Client: The target is a transposase helix-turn-helix domain-containing protein from Cyanophyceae.

Target sequence: MKFWRAKQLTSRKFKRLTGVSRRTFQEMVGLVKAHEKKKKKSGRRPKLIIEDKVLMVIQYWREYRTYYHIGLDFGLSESAVCRIVFKIENILNFVKKV

Starting minibinder: PPATSEVEVRRLRADGSDGEPVTVTFTANDDGTITLTARDADGRELQRATTRASPAYMAFAVLRLRRKGRLSPRFVERIVDRLEEFVRAQ

Consultant: All structures and binding effects here are computed predictions, with no experimental measurements behind them.

Client: What does the first round, S54T, Y57R and F60Y in the binder, do?

Consultant: The modelled interface deteriorates. Binder Tyr57 originally rests against target Leu31, Leu92 and Phe94, and Phe60 against target Trp61, Glu89, Leu92 and Asn93, while Ser54 has no stable partner. The variant cannot be placed reliably, so its new contacts are unknown.

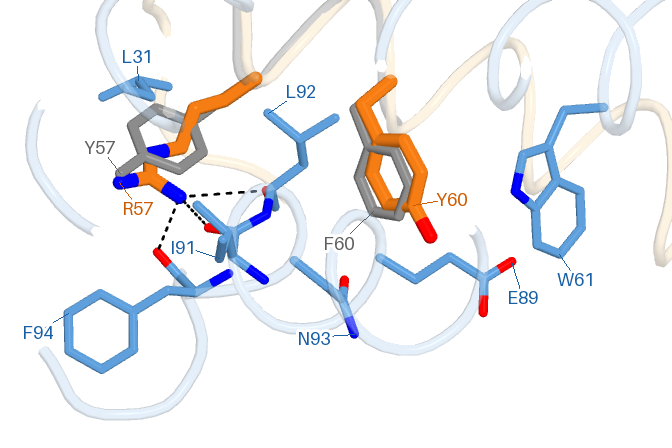
F60Y and Y57R near target Leu31, Trp61 and Phe94, with old side chains gray, new ones orange and target residues blue. The close-ups each come from a single predicted structure, whose polar contacts are dashed; the description keeps to bonds found in a majority of the models.

Client: How about A56R, A59M and F60V?

Consultant: That is far inferior by the score, with no dependable pose. In the binder's first helix, Ala56 sits against target Glu27 and Met28, and Ala59 grazes target Val20, Thr24 and Met28. Long side chains may crowd these spots, while valine gives up Phe60's broad aromatic surface.

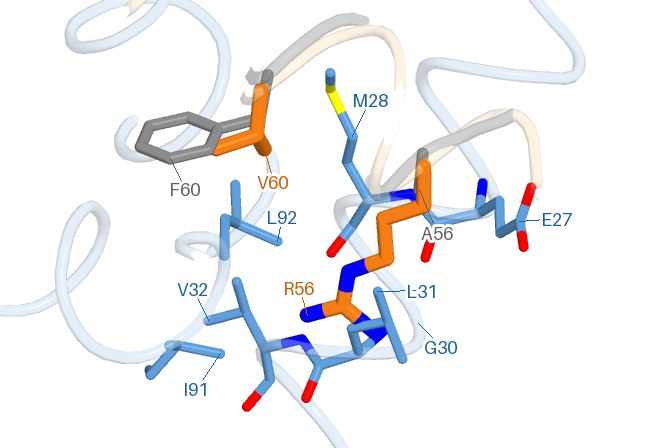
F60V and A56R, laid onto the earlier design's pose, near target Glu27, Met28 and Leu92.

Client: And R52Y, S54E and A56L?

Consultant: The modelled interface deteriorates, and the binder's position becomes uncertain. The replacements remove the fourth-strand arginine lying against target Phe94, put a charge in a loop and enlarge binder Ala56. Their effects cannot be separated.

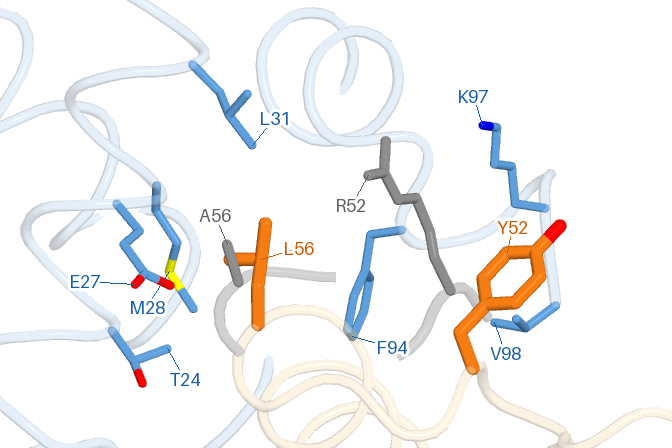
A56L and R52Y near target Glu27, Met28 and Phe94.

Client: What about A56L with P73Y and D81N?

Consultant: This round is inferior by the score and yields no trustworthy pose. In the binder's second helix, Pro73 touches target Arg62, and Asp81 forms a salt bridge with target Lys15. Neutral asparagine cannot keep that charge pairing, which may contribute.

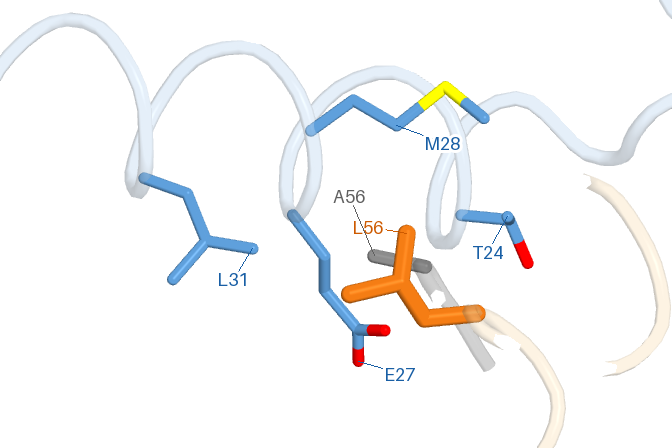
A56L near target Thr24, Glu27, Met28 and Leu31.

Client: What does T50V do alone?

Consultant: The modelled interface is essentially unchanged. Threonine and valine are similar in size, and either only brushes target Phe94 from the binder's fourth strand. The starting sequence remains the best design so far.

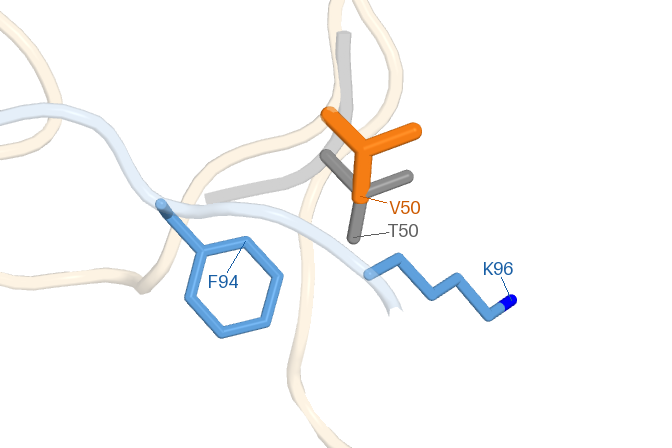
T50V near target Phe94 and Lys96.

Client: And A59E, V76T and D81N?

Consultant: The modelled interface deteriorates, leaving no reliable placement. Glutamate brings charge near target Val20 and Met28, threonine adds polarity where binder Val76 meets target Gly19, and the acid facing target Lys15 is gone. Any of these could be costly.

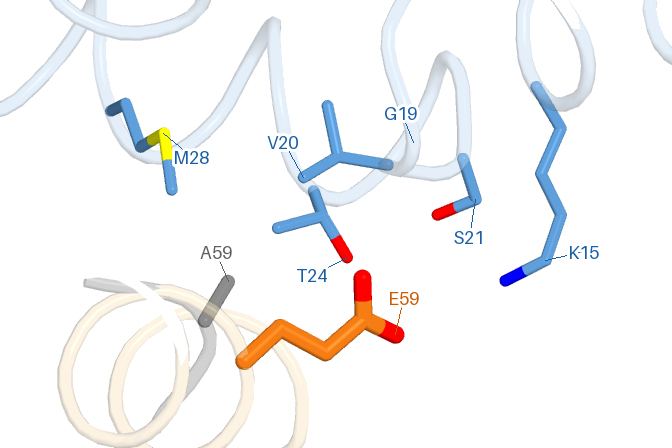
A59E near target Val20, Thr24 and Met28.

Client: What happens with Y57R, F60Y and V80F?

Consultant: The modelled interface improves, and all three replacements carry forward in the best design so far. Binder Arg57 keeps the contacts with target Leu31 and Phe94 and adds hydrogen bonds to the backbone of target Ile91 and Leu92, as suits a long side chain with a polar tip. Binder Tyr60 keeps phenylalanine's partners. Binder Phe80 reaches target Thr24, whereas valine only skimmed target Gly19.

The first round had the same replacements at 57 and 60, so adding V80F, omitting S54T or both must account for the difference.

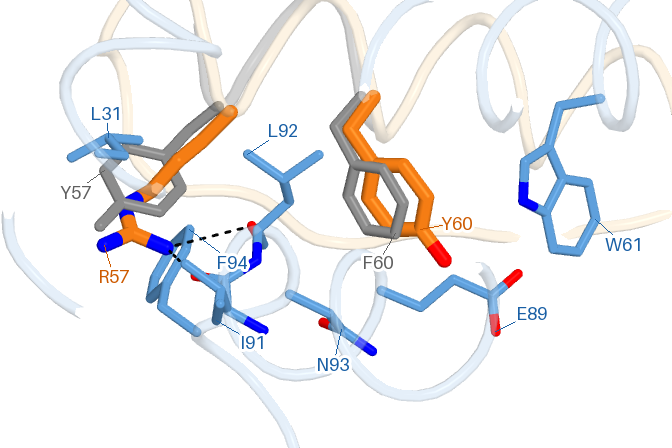
F60Y and Y57R near target Leu31, Trp61, Ile91, Leu92 and Phe94.

Client: What follows from V7I, R11K and R66A?

Consultant: The modelled interface deteriorates sharply. Binder positions 7 and 11 have no steady contact before or after. Binder Arg66, however, hydrogen-bonds to the backbone of target Trp61 and Arg62 and lies against Arg62 and Tyr64. Alanine offers only a backbone hydrogen bond to target Tyr64, so the lost reach is a likely cause.

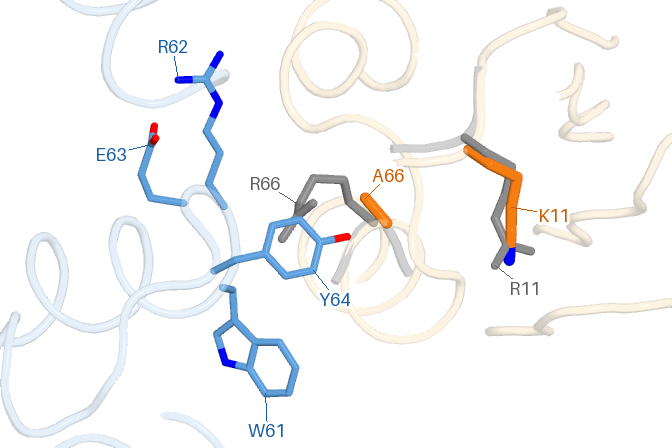
R66A and R11K, with target Trp61, Arg62, Glu63 and Tyr64.

Client: And L12H, R64H and E77Q?

Consultant: The variant is much inferior by the score and has no convincing pose. Beforehand, binder Leu12 touches target Tyr64, binder Arg64 touches target Trp61, and binder Glu77 touches target Lys15. Neutralizing an acid beside that lysine may hurt, but all three contacts are at stake.

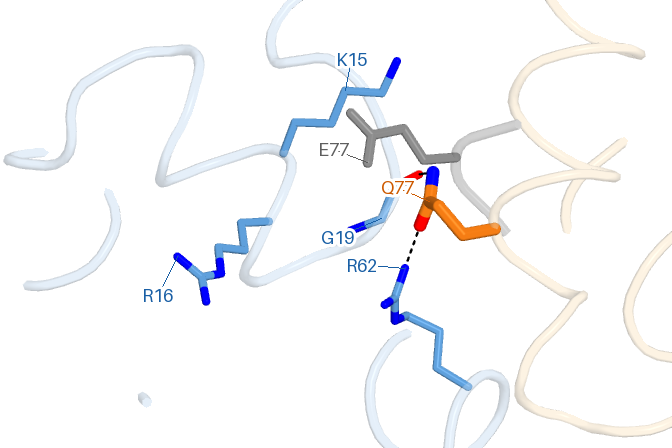
E77Q near target Lys15, Arg16, Gly19 and Arg62.

Client: How do R57I, A59S and L63E fare?

Consultant: The modelled interface deteriorates greatly, with no reliable pose. Isoleucine cannot supply binder Arg57's side-chain hydrogen bonds, and serine makes position 59 more polar. Glutamate replaces binder Leu63 against target Ile58 and Arg62, where burying a charge would probably be costly.

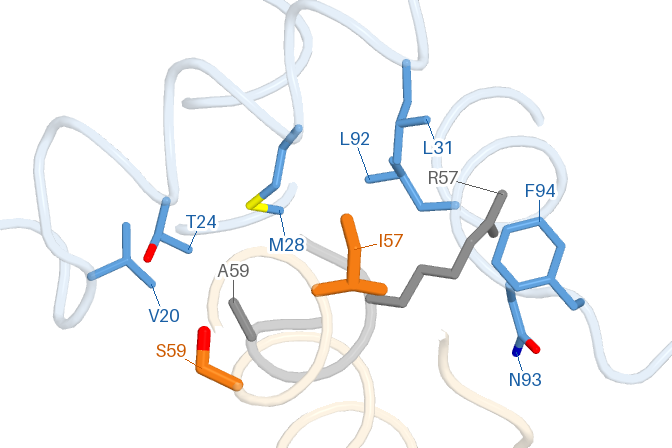
R57I and A59S near target Met28, Leu31 and Leu92.

Client: What of R66K, V76M and E84R?

Consultant: They are far inferior by the score, and placement is uncertain. Lysine keeps binder Arg66's charge but lacks its broad hydrogen-bonding group. Methionine adds length beside target Gly19, and E84R reverses a charge near target Thr24. None is tested alone.

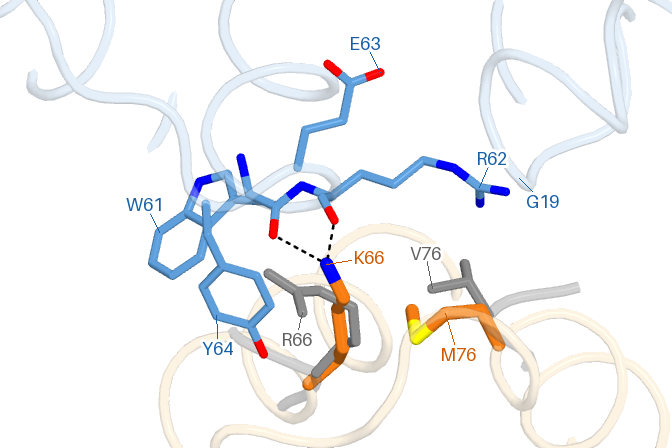
R66K and V76M near target Gly19, Trp61 and Arg62.

Client: And L12N, A59R and E77K?

Consultant: The modelled interface deteriorates severely, without a credible pose. Asparagine removes the hydrophobic side chain against target Tyr64, arginine may crowd target Met28, and binder Lys77 could repel target Lys15.

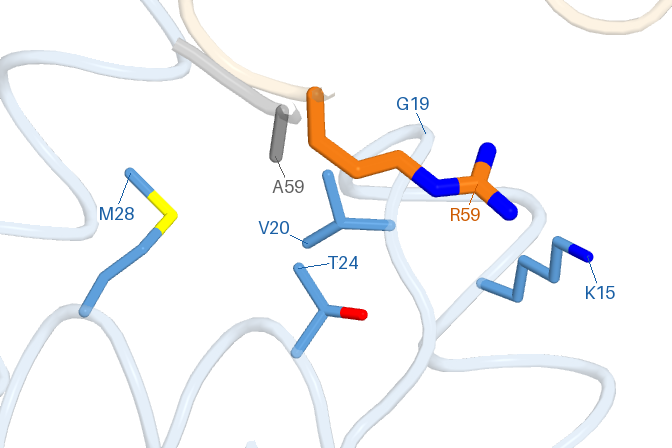
A59R near target Val20, Thr24 and Met28.

Client: What does D81S do by itself?

Consultant: It is far inferior by the score. The salt bridge to target Lys15 disappears, and serine finds no lasting partner. Binder Pro73 also loses a backbone hydrogen bond to target Arg62, and binder Phe80 leaves target Thr24. This suggests that Asp81 anchors the binder's second helix.

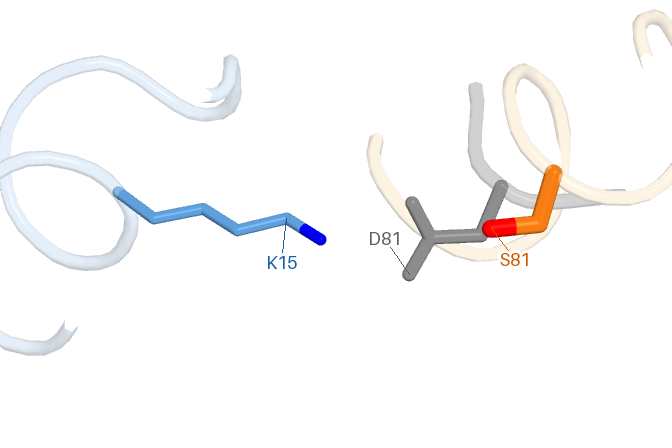
D81S with target Lys15.

Client: And V7I alone?

Consultant: The modelled interface improves, making this the best design so far. Neither side chain, on the binder's first strand, holds a target contact. Elsewhere, binder Thr51 now meets target Lys96, while binder Arg52 forms a backbone-to-backbone hydrogen bond with Lys96 and lies against Lys97. Some contacts go, including binder Arg57's with target Phe94.

The effect seems indirect, and the contacts do not reveal how it arises. It also points to R66A or R11K as the trouble in the eighth round.

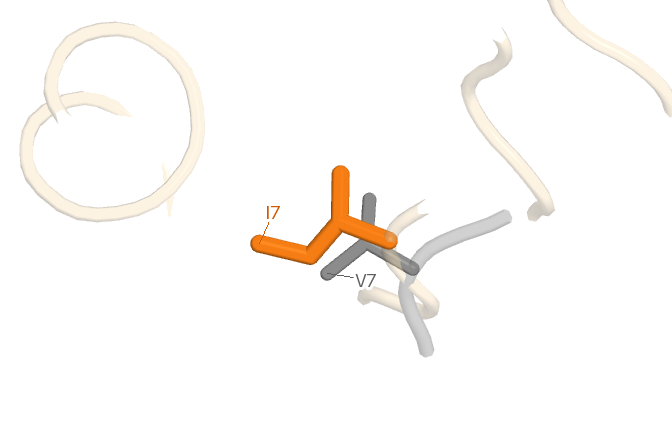
V7I, with no target residue close enough to draw.

Client: What about P2R, S54T and L63Y?

Consultant: The modelled interface deteriorates considerably. Binder position 2 stays free of steady contacts, and 54 still grazes target Glu27. Binder Leu63 lay against target Ile58 and Trp61; tyrosine gives up Ile58, touches Trp61 and Arg62, and hydrogen-bonds to the backbone of target Thr18. The fourth strand's new contacts with target Lys96 and Lys97 vanish, which may outweigh that bond.

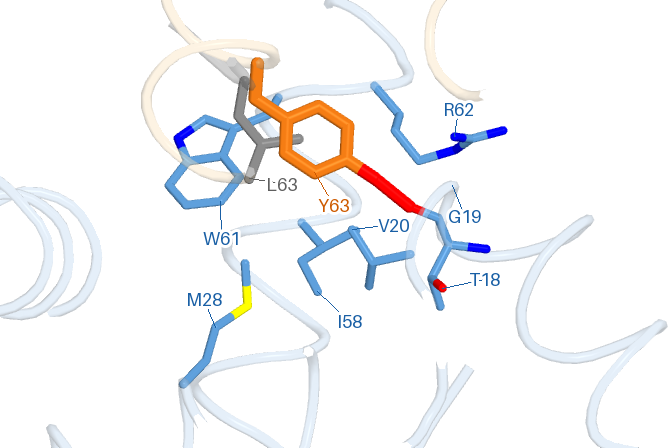
L63Y near target Thr18, Ile58, Trp61 and Arg62.

Client: And R52E, S54T and R78E?

Consultant: That combination is far inferior by the score. Binder Arg52 engaged target Lys96, Lys97 and Val98, whereas glutamate rests on target Phe94 instead. Neither Thr54 nor Glu78 in the binder has a steady partner. An acid might seem suited to these lysines, but the earlier hydrogen bonds were to the target's backbone.

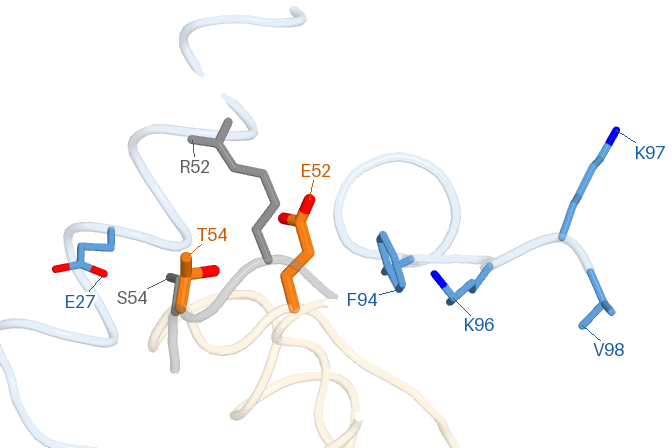
R52E and S54T near target Glu27, Phe94, Lys96, Lys97 and Val98.

Client: How does A49R fare?

Consultant: The modelled interface deteriorates markedly. Alanine had no steady contact, and arginine gains a hydrogen bond to target Asn93. Yet binder Thr51 and Arg52 lose their hold on target Lys96 and Lys97, and starting contacts return, such as Arg52 against target Phe94. The added bond apparently favors a poorer arrangement of the target's tail.

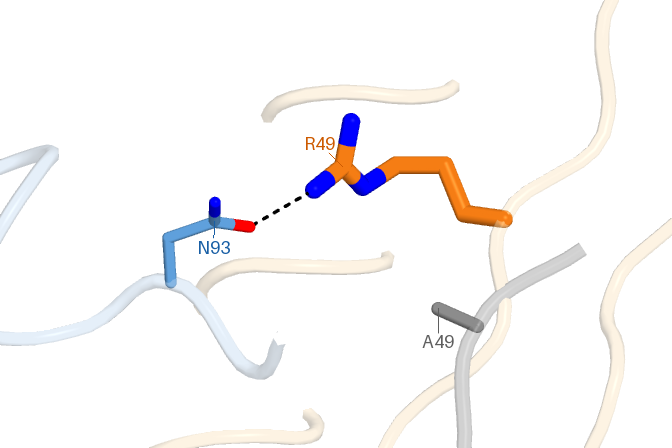
A49R with target Asn93.

Client: And S54T on its own?

Consultant: By the score, it is far inferior. Binder Ser54, in the loop before the first helix, lightly touches target Glu27; threonine does not hold that contact. The strand contacts with target Lys96 and Lys97 are again lost. Threonine's branching may disturb the loop, and could have contributed in the earlier rounds containing it.

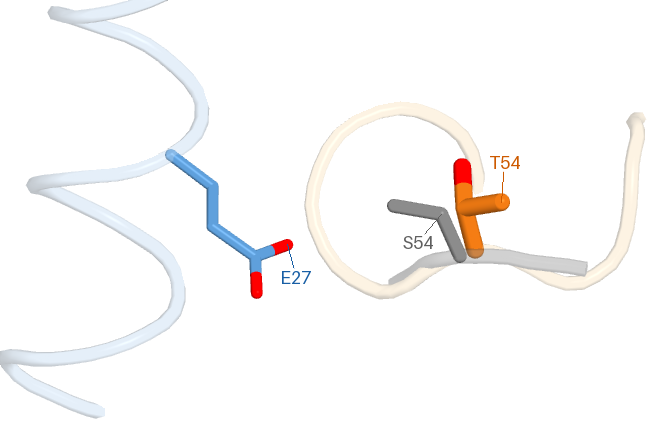
S54T with target Glu27.

Client: What do R52E, L63Y and R64K give?

Consultant: The modelled interface deteriorates substantially. Binder Tyr63 hydrogen-bonds to target Arg62 and the Thr18 backbone but leaves Ile58. Binder Lys64 trades arginine's contact with target Trp61 for a hydrogen bond to Asn93. Binder Glu52 settles on target Phe94, and binder Thr51 and Arg57 lose target Lys96. The new bonds seemingly cannot offset those losses.

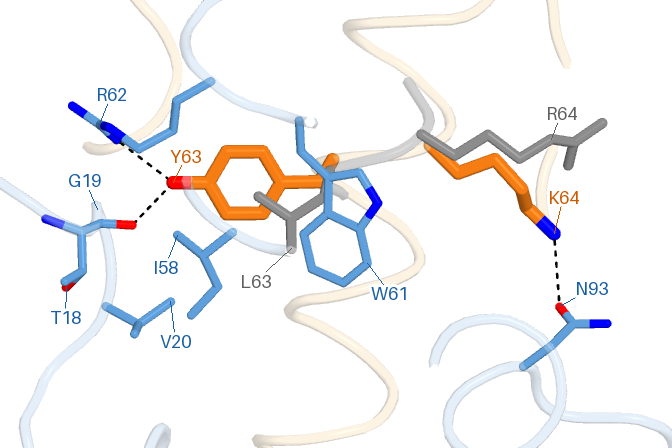
L63Y and R64K near target Thr18, Ile58, Trp61, Arg62 and Asn93.

Client: Which design is best overall?

Consultant: The one carrying V7I, Y57R, F60Y and V80F. It is far superior to the start by the score, and its interface is predicted with confidence.

Final sequence: PPATSEIEVRRLRADGSDGEPVTVTFTANDDGTITLTARDADGRELQRATTRASPARMAYAVLRLRRKGRLSPRFVERIFDRLEEFVRAQ

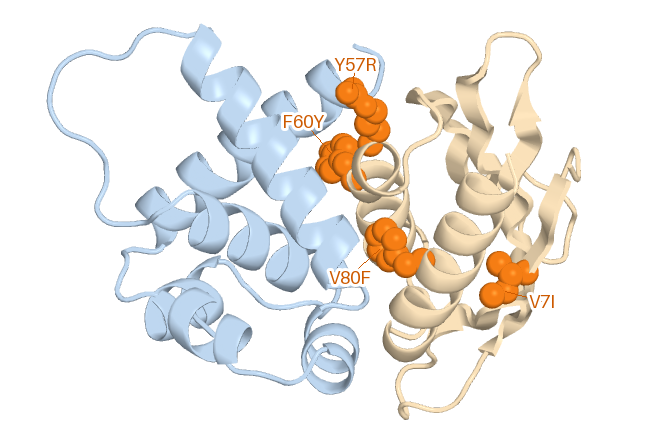
The final complex, with the target pale blue, the binder pale orange and side chains differing from the start as orange spheres.

Client: What does this target want from a binder?

Consultant: The predictions favor a first helix with small residues at 56 and 59 against target Met28, an aromatic at 60 against Trp61, and leucine at 63 against Ile58 and Trp61. Binder arginines at 57, 66 and 67 combine packing with hydrogen bonds to the target's backbone at Val95, Arg62 and Tyr60, respectively. Most of these preferences rest on combined replacements, so they are tentative.

On the binder's second helix, the predictions favor Asp81 paired with target Lys15, the preference shown most directly. Binder Glu77 sits beside that lysine, Phe80 against target Val20, and Glu84 hydrogen-bonds to target Ser21 and Thr24. They also favor binder Thr51 and Arg52 lying along the target's tail at Lys96 to Val98, apparently helped indirectly by Ile7.

They argue against removing the acid at 81, threonine at 54, arginine at 49 and, less certainly, bulk at 56 or 59 or a shortened side chain at 66. An extra hydrogen bond is not expected to help if it comes at the cost of the contacts along the target's tail.